The target is a PemK/MazF family toxin from a type II toxin-antitoxin system in Chloroflexota. Its binding site spans a short helix, a loop with an exposed leucine, and strands carrying arginines and hydrophobic residues.

Target sequence: MPSTTIYKQGDILLVPFPYTDQSAIKRRPAVVLSSETYNRLHPDIILAPITSQITNRPDEVSLVDWQTAGLLKPGVVKPILSSFDATLVRRQLGKLSANDLQAVRAMFAQILDLNP

The starting design is a 74-residue helical minibinder: NNRVYSSAEADELYLEGEAFLAAARKLGGKDEKFVKKEYLKMLRRLKSAAKQHPDNPKINDTAELFQAYKEIYF

Modelled complex:
């Protein structure tokens, strides 16, 4: 039976997102960056993690509308991408506002050199 | 917690859980020790009611959401 859930870019999911620290994998909120078409055609989804640790580093996006996105604390999207089998998604927490998604898209376009 | 929850009490507890999350969002991470203590008390009540009412989707989803936020934030 196929999954009835097709995640969309900007959705915020709870997944076992790996860190650079290999001592443990913890479940973290993460934003979907892969397109709906990709997510429909592939068993994987591509995600970036959200942390509540505010570091003010470059190439991070501090979320403005975090309350309506389904978070309990202000969050920052990290410039890290990982691919996950969609069956590893524990649940959806919400989704980014359009403005926050635009900021996240712009950050990844810059760090991945995806310009016209 | 040995409390027995009626169907109506489970529905009210679901609403209490939703109100708790709204209040926690307004605090935005402030008063963390107090919020954690009250959060864990609410989670225990939600899990108990959900176990007693496995066919109630509202209480079960709320209990799962509280467990998820515990893993993320507490």
């Amino acid at each position: 039976m196929p999954s009835t859930t097709i995640y969309k870019q900007g959705d915020i999911l709870l997944v076992p997102f790996p860190y650079t620290d290999q001592s443990a994998i913890k479940r973290r909120p993460a934003v979907v960056l892969s397109s709906e078409t990709y997510n429909r055609l592939h068993p994987d989804i591509i995600l970036a993690p959200i942390t509540s640790q505010i570091t003010n580093r470059p190439d991070e996006v501090s979320l403005v509308d975090w309350q309506t996105a389904g978070l309990l604390k202000p969050g920052v999207v990290k410039p890290i991408l990982s691919s996950f089998d969609a069956t590893l998604v524990r649940r959806q927490l919400g989704k980014l506002s359009a403005n926050d998604l635009q900021a996240v898209r712009a950050m990844f376009a810059q760090i991945l050199d995806l310009n016209p | 917690n040995n409390r027995v929850y009626s169907s109506a009490e489970a529905d009210e507890l679901y609403l209490e859980g939703e109100a708790f999350l709204a209040a926690a969002r307004k605090l935005g991470g402030k008063d963390e020790k107090f919020v954690k203590k009250e959060y864990l008390k609410m989670l225990r009540r939600l899990k108990s009611a959900a176990k007693q009412h496995p066919d109630n989707p509202k209480i079960n989803d709320t209990a799962e959401l509280f467990q998820a936020y515990k893993e993320i934030y507490f």

All structures and binding effects here are computed, so they would need confirming at the bench. Mutations are always in the binder, and each round is compared with the parent, meaning the best design so far.

Round 1 combines Glu71Phe and Tyr73Arg, and predicted binding is far worse than the parent's. In helix 3, Glu71 forms salt bridges with target Arg27 and Arg90, while Tyr73 lies against target Leu72 and Lys73 and hydrogen-bonds to the Leu72 backbone. The variant has no reliable docking position. Lost charge pairing and a new cation near Lys73 could both contribute.

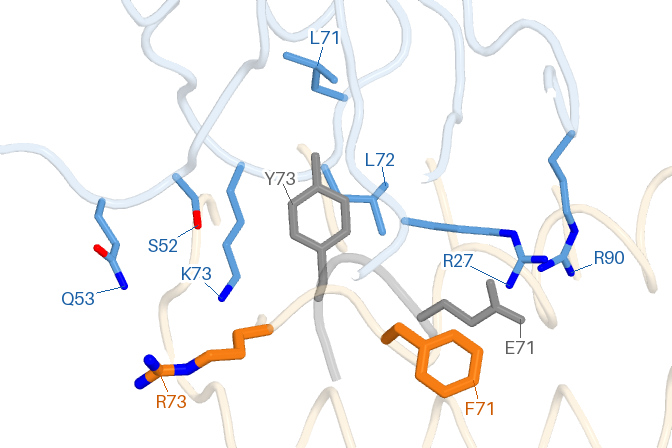
Glu71Phe and Tyr73Arg overlaid on the parent's pose, with old side chains gray, new ones orange, and target residues including Arg27, Leu72, Lys73 and Arg90 blue. Dashes in these pictures mark polar contacts in a single prediction; the text follows the consensus of the predictions, so the two can differ.

Round 2 tries Tyr73Gln alone, and the variant is expected to bind far more weakly. Again the model cannot place the binder with confidence. Glutamine can still hydrogen-bond, so the missing ingredient is probably the ring's reach and broad contact with the target loop.

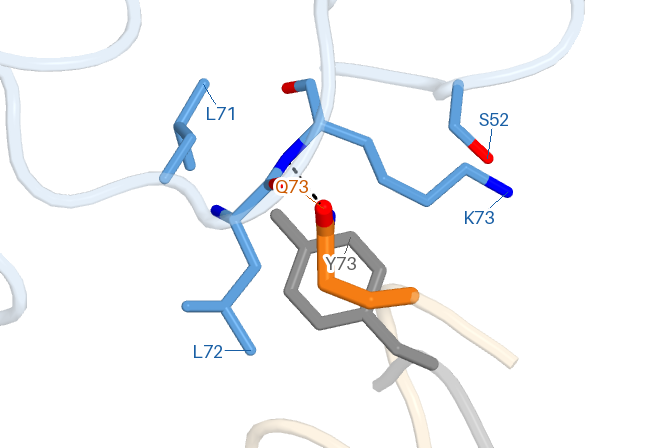
Tyr73Gln beside target Leu71, Leu72 and Lys73.

In round 3, Arg25Phe is predicted to make a poorer binder. Arg25, in helix 1, touches target Leu72 and hydrogen-bonds to the backbone of target Leu71, while its own backbone bonds to target Gln67. Phenylalanine keeps the Gln67 bond and covers Gly70, Leu71 and Leu72, but that apparently doesn't repay the lost side-chain hydrogen bond.

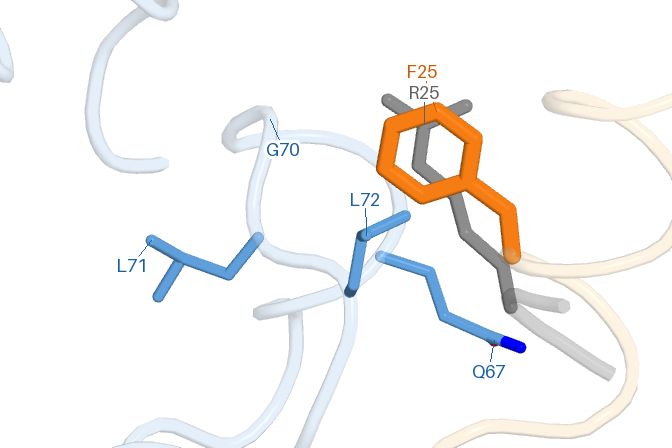
Arg25Phe with target Gln67, Gly70, Leu71 and Leu72.

Round 4 brings Glu32Lys and Leu65Val, and the computed result is a large impairment. Position 32 in helix 2 loses its salt bridge to target Lys73, and position 65 in helix 3 goes from resting on target Arg91 to grazing it. Either the charge reversal or the shorter side chain could be responsible.

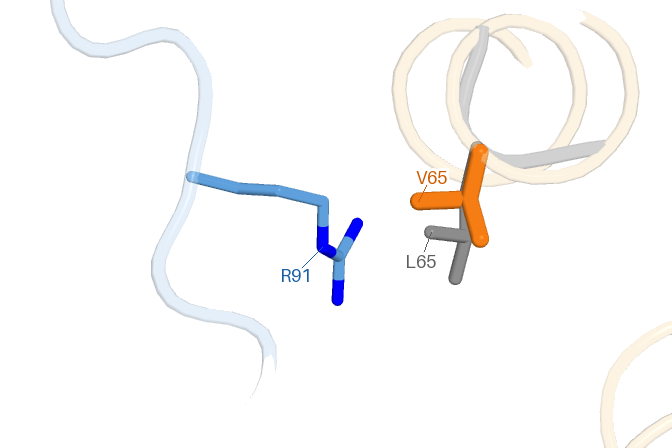
Leu65Val near target Arg91, with the parent overlaid on the new pose.

With Tyr69Arg in round 5, modelled binding falls far below the parent's. Tyr69, in helix 3, hydrogen-bonds to the backbone of target Gly70 and leans on target Leu72. Arginine yields no dependable pose, which suggests that a flexible cation cannot replace a ring holding a hydroxyl in place.

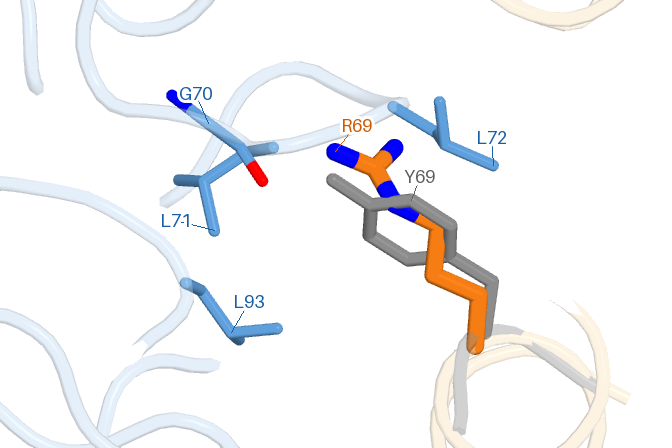
Tyr69Arg overlaid on the parent's pose, near target Gly70, Leu71, Leu72 and Leu93.

Round 6 is Leu21Val, and variant and parent are predicted to bind about equally. The shorter helix 1 side chain nearly loses touch with target Leu72, but binder Phe74 now reaches that leucine and Arg25 settles against target Gln67. Those gains may offset the loss, and the parent stays.

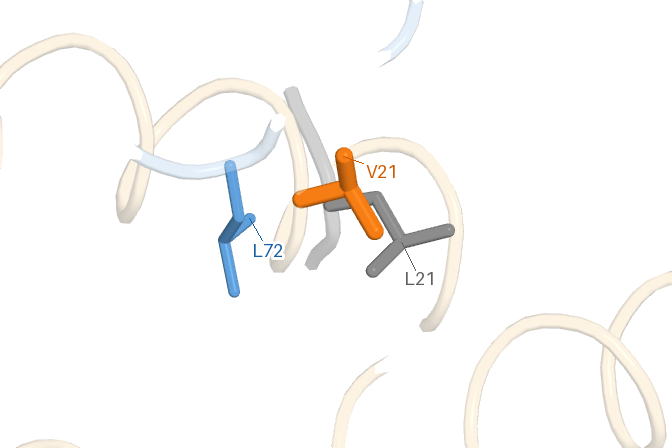
Leu21Val next to target Leu72.

Round 7 pairs Ala24Val with His53Asn, which is predicted to give a better binder. Ala24 in helix 1 only brushes target Leu72, whereas valine makes proper hydrophobic contact, and Arg25 also closes against target Gln67. Loop position 53 has no lasting target contact either way. Valine is the likelier contributor, though it isn't tested alone. Both mutations pass into the new parent.

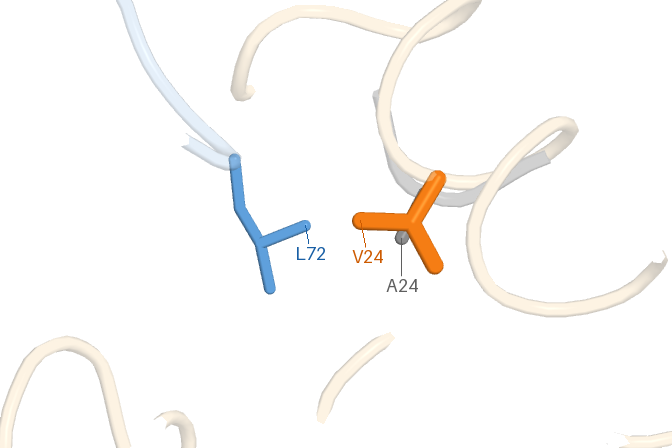
Ala24Val next to target Leu72.

Round 8 introduces Asp61Leu, and predicted binding is impaired. Asp61 in helix 3 forms a salt bridge with target Arg91, which leucine hardly reaches. A hydrophobic side chain presumably offers little at this charged edge.

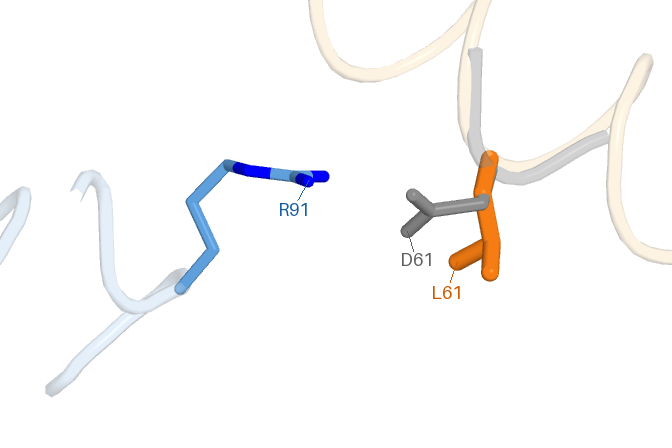
Asp61Leu near target Arg91.

After Arg25Lys and Glu71Arg in round 9, computed binding is worse than the parent's. Lysine still touches target Leu72 and bonds to the Gln67 backbone, but loses the bond to Leu71. Arg71 gives up both salt bridges and puts positive charge against target Arg27, and binder Glu64 also loses its bridge to Arg90. Repulsion is plausible, but the two mutations' effects can't be separated.

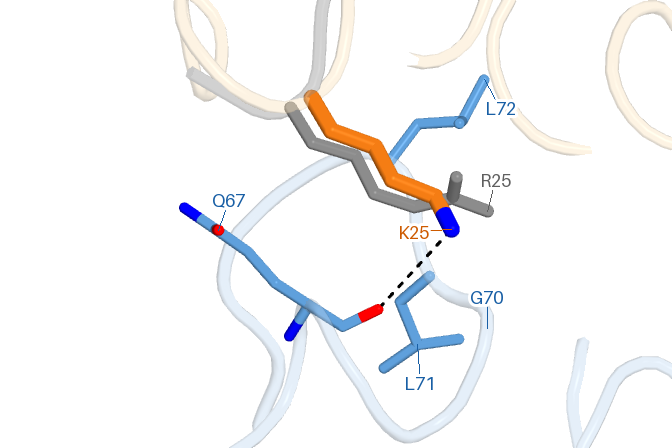
Arg25Lys with target Gln67, Gly70, Leu71 and Leu72.

Round 10 tests Tyr69Asp with Ile72Met, and the variant is expected to bind far more weakly. No convincing complex emerges. Aspartate lacks the ring and the reach that Tyr69 uses on the target loop, while methionine replaces a branched side chain seated on target Leu14 and Pro29. Given round 5, losing the tyrosine could be enough, so this says little about methionine.

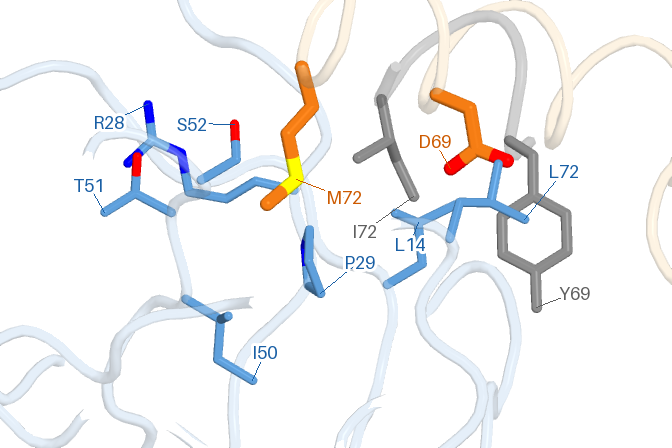
Tyr69Asp and Ile72Met with target residues including Leu14, Pro29 and Leu72.

In round 11, Asn60Gln leaves predicted binding essentially unchanged. Neither amide keeps up contact with the target from this helix 3 position, so the extra methylene seems immaterial. The parent is retained.

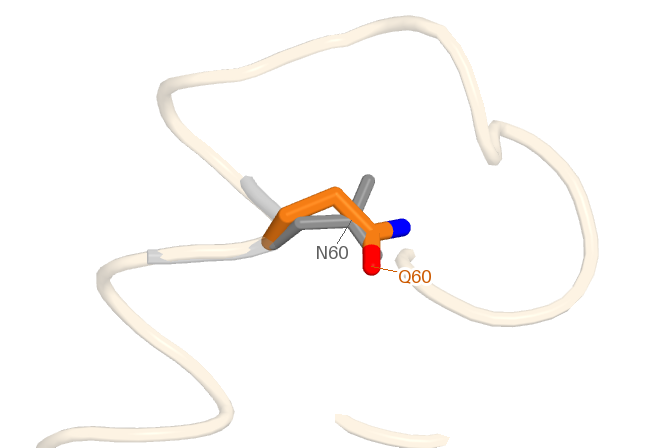
Asn60Gln, with no target residue close enough to draw.

Round 12 makes Glu32Ala, with no net effect on modelled binding, so Glu32 stays. The salt bridge to target Lys73 disappears and is evidently dispensable, perhaps because exposed charges are well satisfied by water. That points to the added positive charge, Leu65Val, or both as the trouble in round 4.

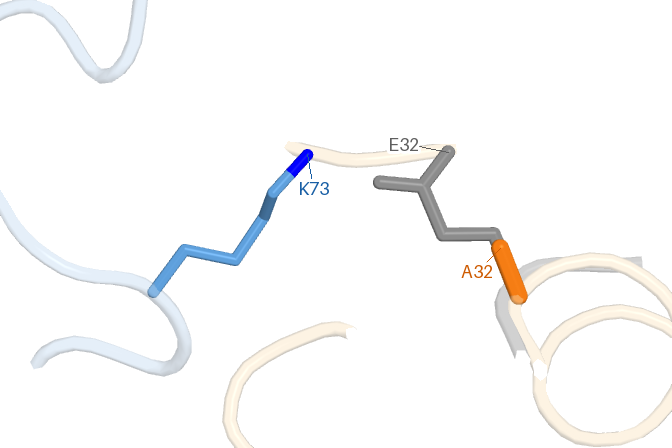
Glu32Ala near target Lys73.

With Glu64Asp in round 13, predicted binding is better than the parent's. Both acids bridge target Arg90 and Arg91, but with aspartate, binder Ala68 now meets Arg91 and binder Ile72 reaches target Leu93. The shorter side chain may let helix 3 sit closer while keeping its charge pairing. This becomes the parent.

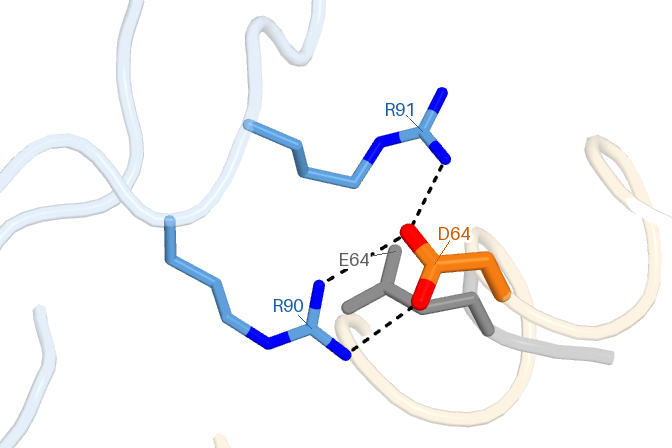
Glu64Asp with target Arg90 and Arg91.

Round 14 tries Ala68Tyr, and the variant is computed to bind far more weakly. Tyrosine trades alanine's contact with target Arg91 for contact with Leu14 and a hydrogen bond to Arg90. Meanwhile, binder Asp64 loses Arg91, Glu71 loses Arg90, and Ile72 loses Leu93. The ring seems too bulky for this spot, gaining contacts at its neighbours' expense.

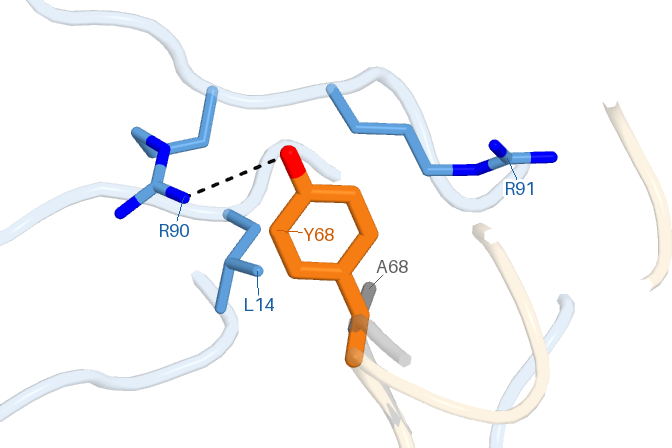
Ala68Tyr among target Leu14, Arg90 and Arg91.

In round 15, Ser48Arg and Asp64Glu are predicted to leave a poorer binder. Position 48 in helix 2 makes no persistent target contact before or after, and Glu64 still bridges both arginines. The drop fits round 13 run backwards, although Arg48 may also play a part.

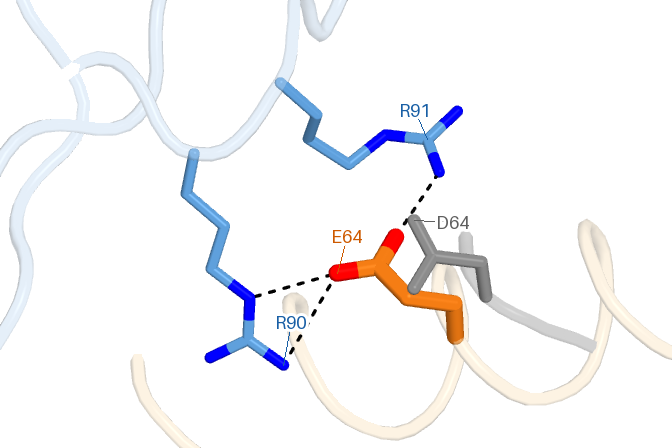
Asp64Glu with target Arg90 and Arg91.

Round 16 is Asp64His, and what follows is a predicted impairment. Histidine lies against target Arg90 and Arg91 and hydrogen-bonds to Arg91, but both salt bridges are gone. A mostly neutral ring is probably a weak substitute for a carboxylate here.

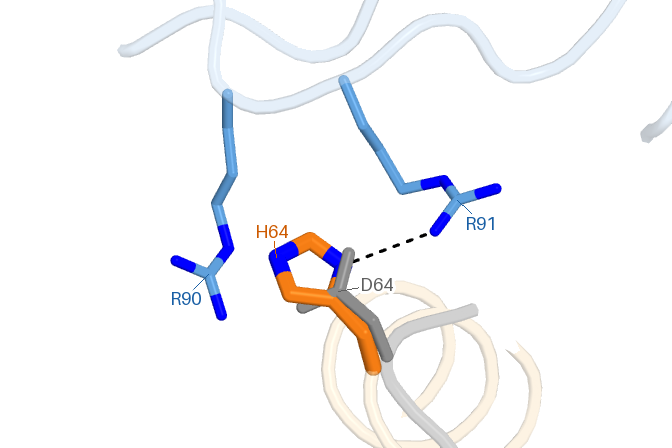
Asp64His with target Arg90 and Arg91.

After Arg25Glu in round 17, modelled binding is worse than the parent's. Only the bond from the residue's own backbone to target Gln67 survives. Glutamate loses the packing on Gln67 and Leu72 and cannot donate a hydrogen bond to the Leu71 carbonyl. Every replacement tried here loses the Leu71 bond, which suggests that it matters.

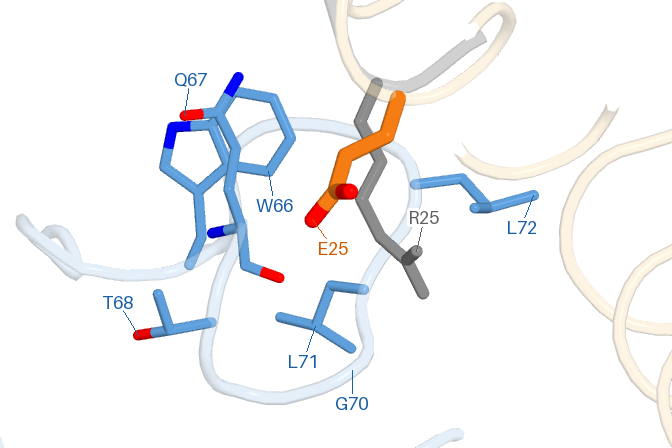
Arg25Glu with target Trp66, Gln67, Leu71 and Leu72.

Round 18 tests Tyr39His, and the variant is predicted to bind more tightly, so it is kept. Neither residue makes sustained contact with the target from this helix 2 position, so the contacts don't explain the gain.

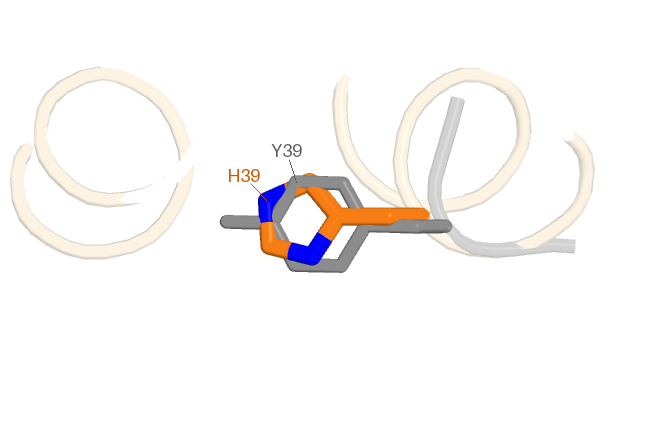
Tyr39His, with no target residue close enough to draw.

The best design overall carries Ala24Val, Tyr39His, His53Asn and Glu64Asp. Its interface is modelled with confidence, and it is predicted to bind far better than the starting design.

Final sequence: NNRVYSSAEADELYLEGEAFLAAVRKLGGKDEKFVKKEHLKMLRRLKSAAKQNPDNPKINDTADLFQAYKEIYF

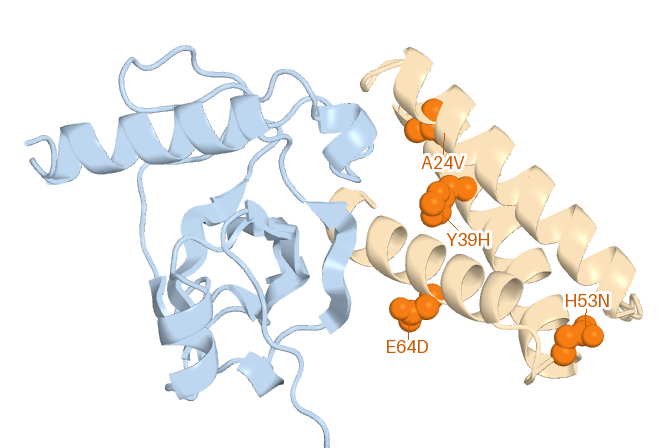
The final complex, with the target pale blue, the binder pale orange, and side chains that differ from the start as orange spheres.

So what does this target want? At its loop, the predictions favor surrounding Leu72 with binder Tyr69 and Tyr73, which supply both packing and hydrogen bonds to the target backbone. Every variant replacing either tyrosine loses a reliable pose. Hydrophobic residues at binder positions 21 and 24 complete that cluster, with leucine or valine acceptable at 21 and valine in the best design at 24. Position 25 favors arginine, which in the final model bonds to the backbones of target Gln67 and Leu71 and also touches Trp66.

Facing target Arg27, Arg90 and Arg91, the predictions favor acids along helix 3: Asp61, the short Asp64, and probably Glu71, which is only changed in pairs. Position 68 appears to need a small side chain. Leu65 against target Arg91 and Ile72 against Leu14, Pro29 and Leu93 look worth keeping, though neither is tested alone, while the Glu32 salt bridge appears optional. The models argue against bulk at 68, against neutral or positive replacements for the helix 3 acids, and against trading the hydrogen bonds to the target loop for hydrophobic contact alone.